Designing a nanobody against an MSBL1 N-acetyltransferase domain

The target was an N-acetyltransferase domain-containing protein from candidate division MSBL1, possibly a single domain of it: MANFDPSYVNEIIEIEEEVFQDPWPGSLLRRIGKRNPKGFKVAISENRILGYAVGRVETKNGTSLGHLMDLAVDMEYRRRGVGSALLKEIGDYFEKKEAEGAWLEMRKGHQKARKFYQQNGYEKFDVKEGYYSDGTNAVIMSKELDI

The starting nanobody, numbered sequentially along its chain, was: DVQLVESGGGLVQAGGSLRVSCAASGRFLPNGPSGWFRQAPGKEREFVAAIDRLDGDTYYADSVKGRFTISRDSAKNTVYLQMNSLKPEDTAVYYCAASIFYSENFEDSDEDDLYWGQGTQVTVSS

Predicted complex (target, then binder):
């Protein structure tokens, strides 16, 4: 595991575009990596990027929460525990920053992602109606952190 | 990549109304709050209004409160600023901005954490 480095960015962009139908633009990934490198965790093995997780500790109403903004695993390395390892690494970062919990938003109906997060201690917290531009609702999932 | 495009600026008489729009290019809108800043000639850029993407909460500078309304159309990835009861001191270039990160305090966001539009001129004649 490593923090973001600019040398990783092109490979990260390729994974993002491969994994998501609605990928983040490459310019966003570069900007987040520059502005938030410690919250940009990268899984590396044998000079290959296997996946990454992006998160930031943010404050709302005086409460510090870790926001998991993005998580992707190279399709060739899926089902090898890379996603769970990334979640652990970003969660440890959130705990180190004294976040009380972690949360994420995901499209309602994305059952594989929902199961993945549930298996890693997240649970449904809320639903935001019409959150996405195509009218799809967001499921808000959250997890308490041990601080 | 991400581009914000403002429209709807123009010349209007004092007491009049104008609506400016901010559309994100493509289908992407940053996850954080979106809003408006303005800059009058010879003055520093100042906060006008913001809307939170997650909760839909709205925030206004004191100088525009009660006269301006910010809203969002998720289907169009567009943020609107309805400006009523316009005054000559509202004359400025209006900039759309959207945050890379979720933040309660959009007004105090670091400029480098915002996407910026090119601006649209609003001129209020006396």
């Amino acid at each position: 595991m490593a923090n973001f480095d600019p040398s990783y960015v092109n490979e990260i962009i390729e994974i993002e575009e491969e994994v998501f139908q609605d990928p983040w633009p490459g310019s966003l990934l570069r900007r987040i990596g520059k502005r938030n490198p410690k919250g940009f965790k990268v899984a590396i093995s044998e000079n290959r990027i296997l996946g990454y997780a992006v998160g930031r500790v943010e404050t709302k109403n005086g409460t510090s929460l870790g926001h998991l903004m993005d998580l992707a695993v190279d399709m060739e390395y899926r089902r090898r525990g890379v996603g769970s390892a990334l979640l652990k690494e970003i969660g440890d970062y959130f705990e180190k920053k004294e976040a009380e919990g972690a949360w994420l938003e995901m499209r309602k109906g994305h059952q594989k992602a929902r199961k993945f997060y549930q298996q890693n201690g997240y649970e449904k917290f809320d639903v935001k109606e019409g959150y996405y531009s195509d009218g799809t609702n967001a499921v808000i999932m959250s997890k308490e952190l041990d601080i | 990549d991400v581009q914000l495009v403002e429209s709807g600026g123009g010349l209007v008489q004092a007491g009049g109304s104008l609506r400016v729009s901010c559309a994100a290019s493509g289908r992407f809108l940053p996850n954080g709050p979106s809003g408006w800043f303005r800059q009058a000639p010879g003055k520093e850029r100042e906060f006008v209004a913001a809307i939170d993407r997650l909760d839909g909460d709205t925030y206004y500078a004191d100088s525009v409160k009660g006269r301006f309304t910010i809203s969002r159309d998720s289907a169009k990835n567009t943020v609107y600023l309805q400006m009523n009861s316009l005054k000559p001191e509202d004359t400025a270039v209006y900039y759309c901005a959207a945050s890379i990160f979720y933040s309660e305090n959009f007004e105090d966001s670091d400029e480098d954490d915002l996407y910026w539009g090119q601006g649209t001129q609003v001129t209020v004649s006396s």

All structures and affinity outcomes here were computed predictions, and none was checked by experiment.

1. The first candidate paired Phe28Ile in the nanobody's CDR1 loop with Leu114Tyr in CDR3, and was expected to leave affinity about unchanged. Phe28 had rested against target Pro25, whereas isoleucine found no lasting partner. Position 114 kept its hydrogen bond to target Arg31, probably because a bond made through the backbone can survive a change of side chain. The starting design remained the current lead.

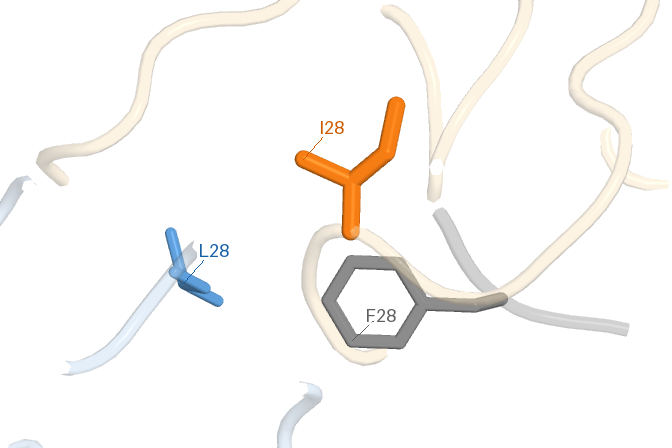
Phe28Ile near target Leu28, with the old binder laid onto the new pose; close-ups show the old side chain in gray, the new one in orange and target residues in blue. Each close-up shows one of several predicted models, with close polar atoms joined by dashes; the text counts only contacts that most of the models share.

2. Leu29Pro and Pro33Gln in CDR1 came with Asp112Glu in CDR3, a combination expected to enhance affinity. Leu29 had made no stable contact, but proline settled against target Trp24 and Met69, a nonpolar surface suited to its compact ring. Next door, binder Pro30 gained contact with target His67 and Glu105, and binder Asn31 formed a hydrogen bond to target Glu58. Glu112 kept the salt bridge to target Arg35 but lost a backbone hydrogen bond to target Arg31, while position 33 stayed off the interface. A better seated CDR1 was a plausible explanation, although no substitution was tested alone. All three were carried forward in the current lead.

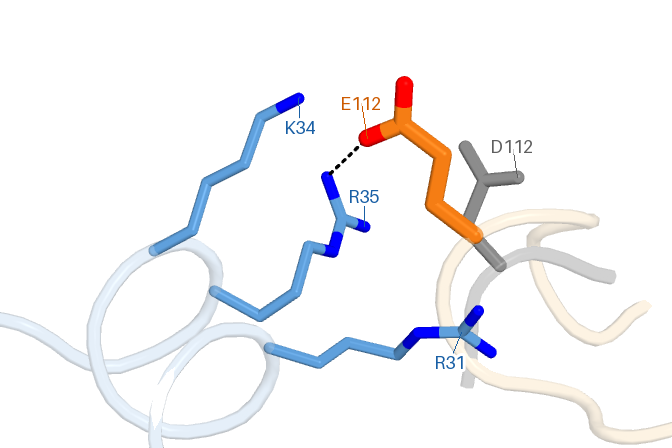
Asp112Glu beside target Arg31, Lys34 and Arg35.

3. Asp52Arg in CDR2 and Glu104Tyr in CDR3 were together expected to reduce affinity sharply. Both removed an acidic side chain from around target Lys60. Asp52 had formed a salt bridge with that lysine, while the positively charged arginine made no lasting contact. Tyr104 still lay against the lysine but lacked the glutamate's contact with target Thr59 and its hydrogen bond to the backbone of target Asn61. This patch appeared to prefer negative charge on the binder.

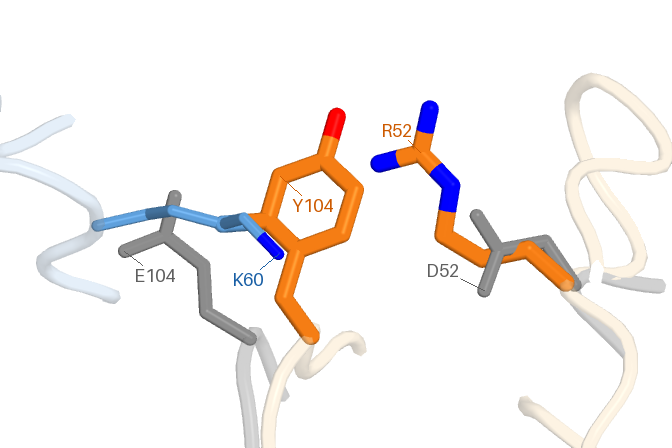
Glu104Tyr and Asp52Arg around target Lys60, with the old binder laid onto the new pose.

4. With Phe101Asn and Tyr115Arg, both in CDR3, the expected result was a large reduction in affinity. In the current lead, Phe101 sat among target Ile32, Arg35, Asn36, Arg56 and Met69, and Tyr115 lay against target Leu28 and Arg31. The candidate could not be placed reliably on the target, so its contacts were unknown. A small polar asparagine would probably fill the phenylalanine's space poorly, and arginine would bring positive charge to an already basic helix.

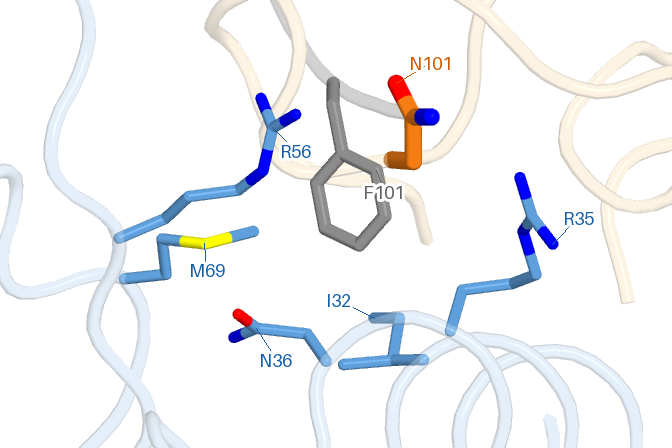
Phe101Asn among target Ile32, Arg35, Asn36, Arg56 and Met69, with the variant laid onto the earlier design's pose.

5. Arg27Tyr, Leu54Ser and Asp110Arg, one in each CDR, were expected to reduce affinity greatly. Arg27 had formed salt bridges with target Glu16 and Asp22, Leu54 had leaned on target Trp103 and Lys128, and Asp110 had paired with target Arg35. No dependable binding arrangement emerged for the candidate. Lost charge pairing, a smaller nonpolar surface and repulsion between arginines could each have contributed.

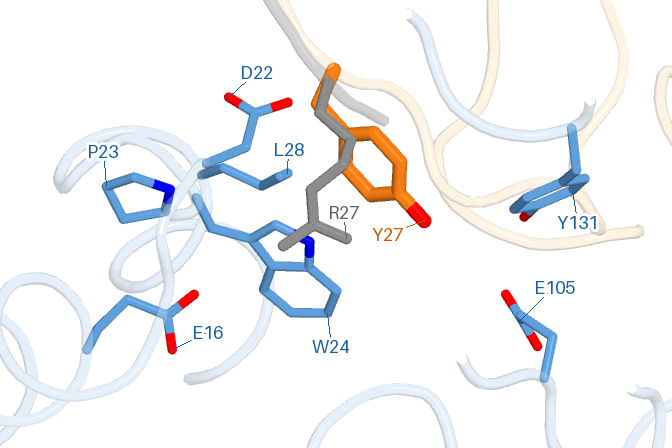
Arg27Tyr with nearby target residues, including Glu16, Asp22 and Trp24.

6. The next candidate carried Phe28Leu, Leu54Val and Tyr115Phe, and was expected to reduce affinity. The shorter Val54 met target Tyr131 instead of target Trp103 and Lys128. Phe115 preserved the tyrosine's contacts with target Leu28 and Arg31, and binder position 28 stayed at the fringe. Elsewhere, binder Pro29 came away from target Trp24 and Met69, and binder Arg27 lost its salt bridge to target Asp22. Even these conservative changes seemed to unsettle CDR1, though the responsible one could not be identified.

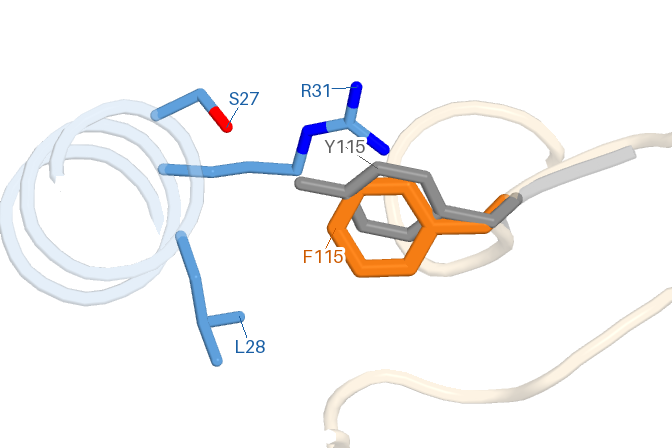
Tyr115Phe beside target Ser27, Leu28 and Arg31.

7. Phe101Tyr, Glu104Gln and Tyr115His altered CDR3, and a steep reduction in affinity was expected. The modelled complex was too uncertain to reveal new contacts. Tyrosine added a hydroxyl where Phe101 had fitted against target Ile32 and Met69, glutamine removed a negative charge beside target Lys60, and histidine offered target Leu28 and Arg31 a smaller, more polar ring. Resemblance to the original side chains was apparently not enough in this combination.

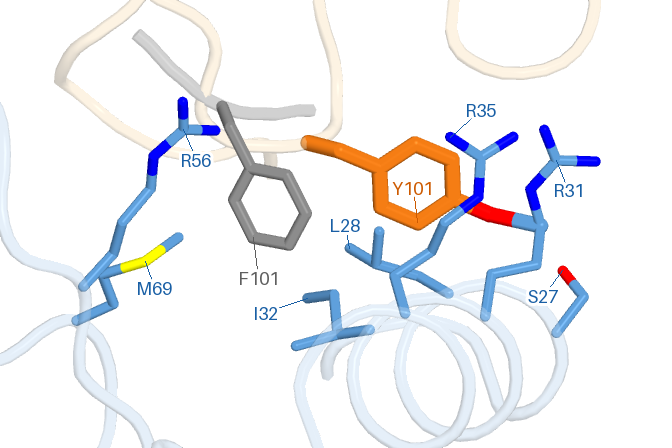
Phe101Tyr with target residues including Ile32, Arg35, Arg56 and Met69.

8. Combining Pro29Glu with Glu112Tyr was expected to reduce affinity. Glu29 still reached target Met69, but it lost target Trp24 and placed its negative charge near target Glu105, probably a poor exchange for proline's nonpolar ring. Tyr112 lay against target Arg35 without being able to form a salt bridge. Binder Phe101 also lost contact with target Ile32, so the effects extended beyond the substituted positions.

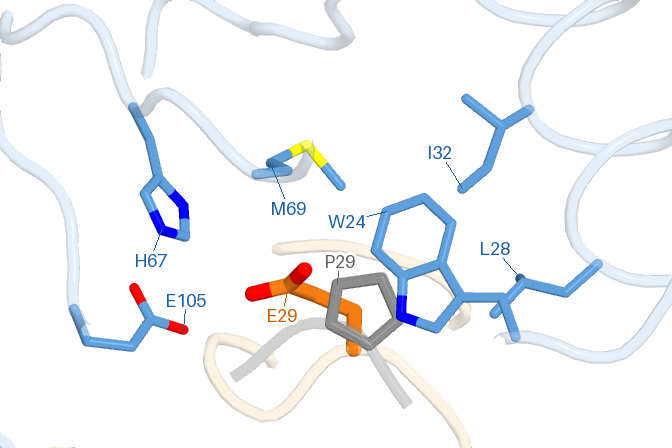
Pro29Glu near target Trp24, His67, Met69 and Glu105.

9. For Pro29Ser together with Asp113Leu in CDR3, the expectation was much reduced affinity. Serine only grazed target His67, Met69 and Tyr131, in place of proline's firm contact with target Trp24 and Met69. Leu113 touched target Arg35 but gave up the aspartate's salt bridge, and binder Phe101 drew away from the same arginine. As in the previous candidate, a nonpolar contact and a charge pair disappeared together, so their costs could not be separated.

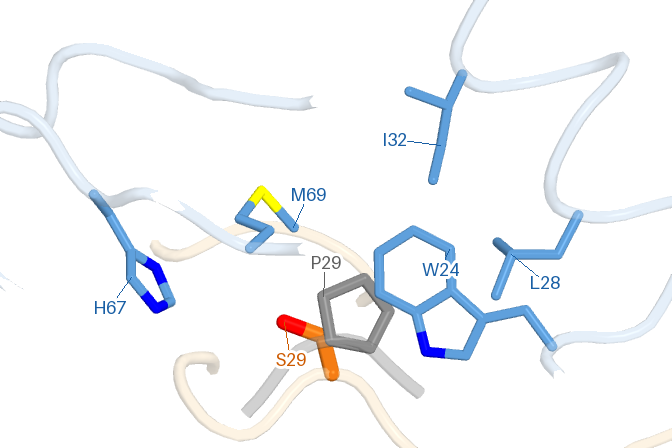
Pro29Ser near target Trp24, Leu28, Ile32, His67 and Met69.

10. Tyr59Ile in CDR2 accompanied Glu112Asp, a return to the starting residue, and the pair was expected to reduce affinity. Tyr59 had only brushed target Lys60, and isoleucine made no stable contact. Asp112 formed backbone hydrogen bonds to target Arg31 and Arg35 but lacked the glutamate's packing and salt bridge with the latter, which also lost contact with binder Phe101. Shorter reach may have mattered, although aspartate had managed that salt bridge in the starting design.

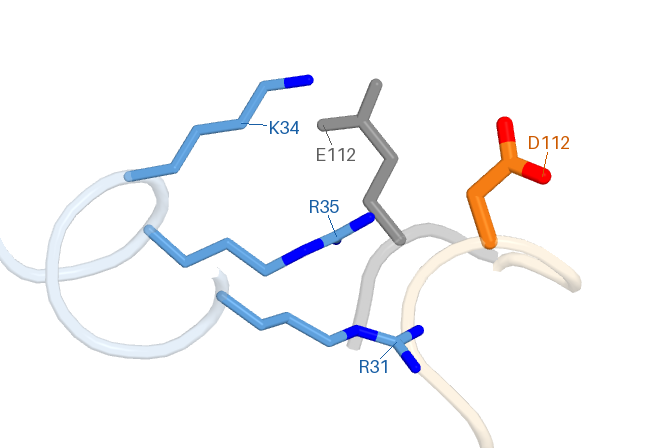
Glu112Asp beside target Arg31, Lys34 and Arg35.

11. Asp57Phe in CDR2 and Glu112Gln were expected to make little difference to affinity. Phe57 gave up a salt bridge to target Lys60, and Gln112 stayed against target Arg35 without pairing charges. Other acidic binder residues around both sites may have made these bridges dispensable. New contacts from framework Ser74 to target Tyr131, including a hydrogen bond to its backbone, may also have compensated. The current lead was kept.

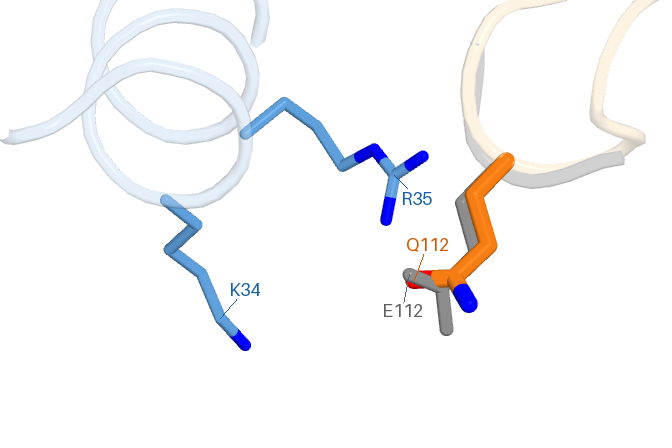
Glu112Gln beside target Lys34 and Arg35.

12. Two CDR1 substitutions, Phe28Leu and Pro30Asp, were expected to enhance affinity. Binder Leu28 skimmed target Trp24 and Leu28, much as phenylalanine had. Asp30 lost proline's contact with target His67 but stayed against target Glu105 and Tyr131, adding a hydrogen bond to the tyrosine. Binder Asn31 now met target His67 and binder Leu54 reached target Tyr131, while binder Arg27 exchanged its salt bridge with target Asp22 for simple packing. The gains around the tyrosine plausibly outweighed having Asp30 near the like charge of target Glu105. This candidate became the current lead, with both substitutions retained.

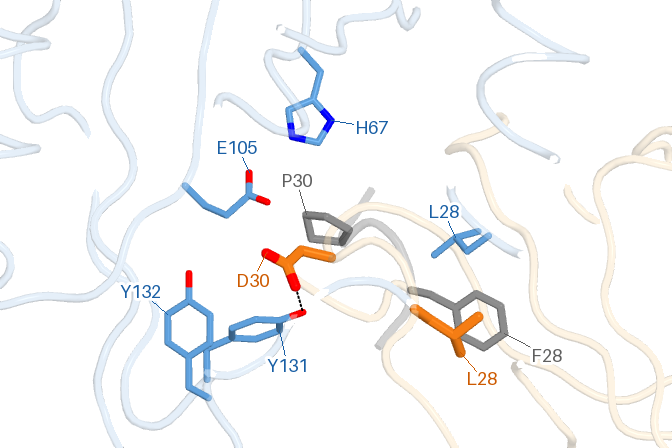
Pro30Asp and Phe28Leu with target Leu28, His67, Glu105, Tyr131 and Tyr132.

13. Arg27Asn and Leu28Phe in CDR1, joined by Ile100Trp in CDR3, were expected to reduce affinity substantially. Asn27 preserved the arginine's contacts with target Asp22 and Trp24, and Phe28 remained peripheral. Ile100 had lain against target Leu28 and Arg31; tryptophan kept the leucine, left the arginine and extended to target Ile32 and Met69. Meanwhile, binder Pro29 lost target Leu28, and binder Asp30 lost its hydrogen bond to target Tyr131. One reading was that the bulky ring crowded the surface used by CDR1.

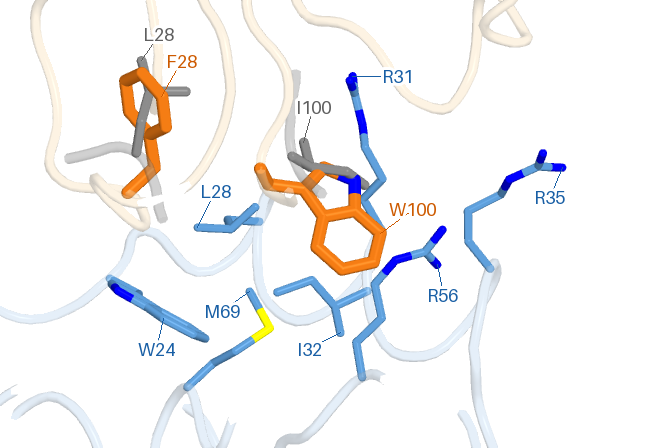
Ile100Trp and Leu28Phe with target residues including Trp24, Leu28, Arg31, Ile32 and Met69.

14. A candidate bearing Pro29Leu and Ile100Pro was expected to have far lower affinity. In the current lead, Pro29 nestled against target Trp24, Leu28 and Met69, while Ile100 covered target Leu28 and Arg31. The prediction did not settle on a trustworthy complex. Leucine at position 29 had made no lasting contact in the starting design, and proline at 100 may have distorted CDR3 by restricting its backbone.

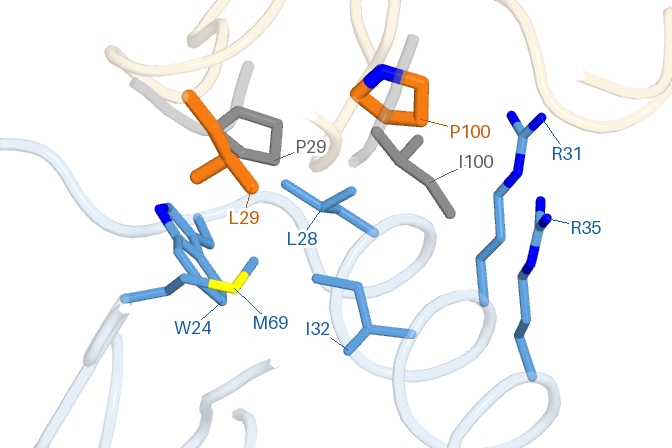
Pro29Leu and Ile100Pro with target residues including Trp24, Leu28, Arg31 and Met69.

15. Ile100Gln, Tyr102Val and Asp113Gln, all in CDR3, were expected to reduce affinity severely. Ile100 had supplied a nonpolar partner for target Leu28, and Asp113 a salt bridge to target Arg35. Tyr102 had lain along target Glu58 and Lys60, with a backbone hydrogen bond to target Arg56. The candidate's position on the target was unresolved, but added polarity at 100, a missing ring at 102 and lost charge at 113 were all possible causes.

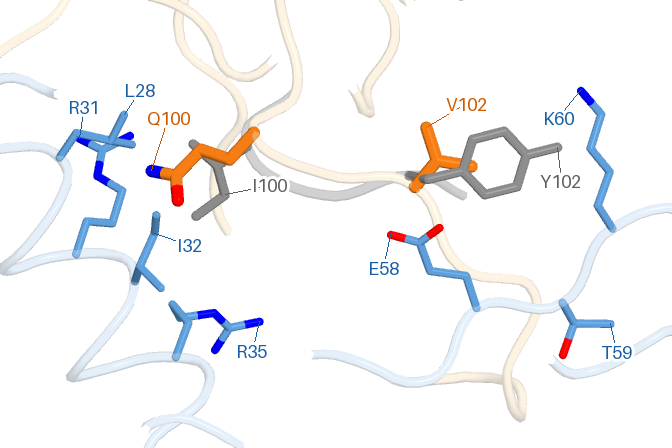
Tyr102Val and Ile100Gln near target Leu28, Arg31, Glu58 and Lys60, with the variant laid onto the earlier design's pose.

16. Gly26Phe in CDR1 and Arg53Leu in CDR2 brought a large expected reduction in affinity. Glycine had scarcely reached target Pro25, whereas phenylalanine pressed against both target Pro25 and Leu28. Position 53 stayed in marginal contact with target Tyr131. However, binder Arg27 lost target Trp24, and binder Leu54 and Asp55 both lost target Lys128. The new packing may have come at the price of shifting both loops from more useful contacts.

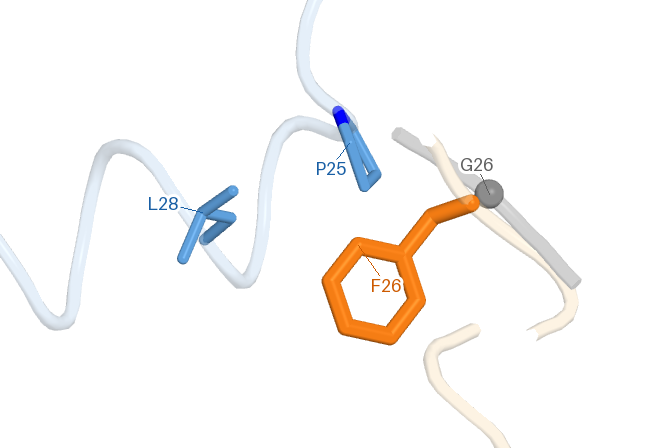
Gly26Phe beside target Pro25 and Leu28.

17. Asp30Pro and Glu112Asp restored two starting residues and were expected to reduce affinity. Pro30 still touched target Glu105 but lacked the aspartate's packing and hydrogen bond with target Tyr131. Asp112 regained a backbone hydrogen bond to target Arg31 while losing the salt bridge to target Arg35. Binder Ser74 also lost its bond to the backbone of target Tyr131. The result fitted a useful role for contacts with that tyrosine, without isolating it.

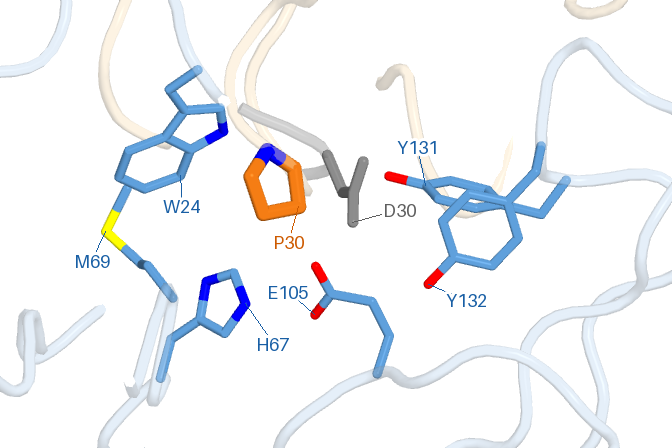
Asp30Pro with target residues including His67, Glu105 and Tyr131.

The best design overall was candidate 12, which differed from the start by Phe28Leu, Leu29Pro, Pro30Asp, Pro33Gln and Asp112Glu. Together these were expected to enhance affinity greatly, and the interface was modelled with confidence.

Its sequence was: DVQLVESGGGLVQAGGSLRVSCAASGRLPDNGQSGWFRQAPGKEREFVAAIDRLDGDTYYADSVKGRFTISRDSAKNTVYLQMNSLKPEDTAVYYCAASIFYSENFEDSDEEDLYWGQGTQVTVSS

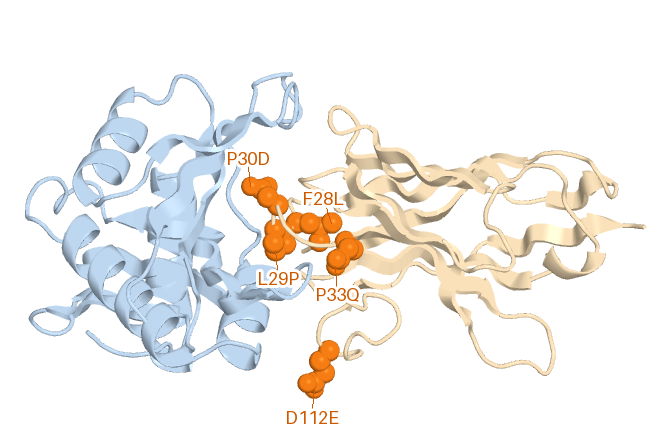
The whole final complex, with the target in pale blue, the binder in pale orange and side chains that differ from the start as orange spheres.

Against this target, the predictions favored a nonpolar and aromatic center shared between two loops. In CDR3, Ile100 and Tyr115 covered target Leu28 and Arg31, Phe101 sat among target Ile32, Arg35 and Met69, and Tyr102 lay along target Glu58 and Lys60. In CDR1, the preferred combination had a compact proline at 29 against target Trp24 and Met69, with an aspartate at 30 hydrogen bonding to target Tyr131. Leucine at binder position 54 extended the interface to target Trp103 and Lys128.

Around that center, the predictions favored acidic side chains facing the target's basic ones: binder Asp52, Asp55 and Glu104 near target Lys60, and binder Asp110, Glu112 and Asp113 near target Arg35. Not every salt bridge appeared necessary, since one candidate gave up those at binder positions 57 and 112 with little predicted change.

The predictions disfavored candidates that put arginine in those acidic groups, made binder positions 100 or 101 more polar, replaced Pro29, shortened Leu54, or added bulky rings at 26 or 100. Because substitutions always came in combination, each of these preferences remained an inference.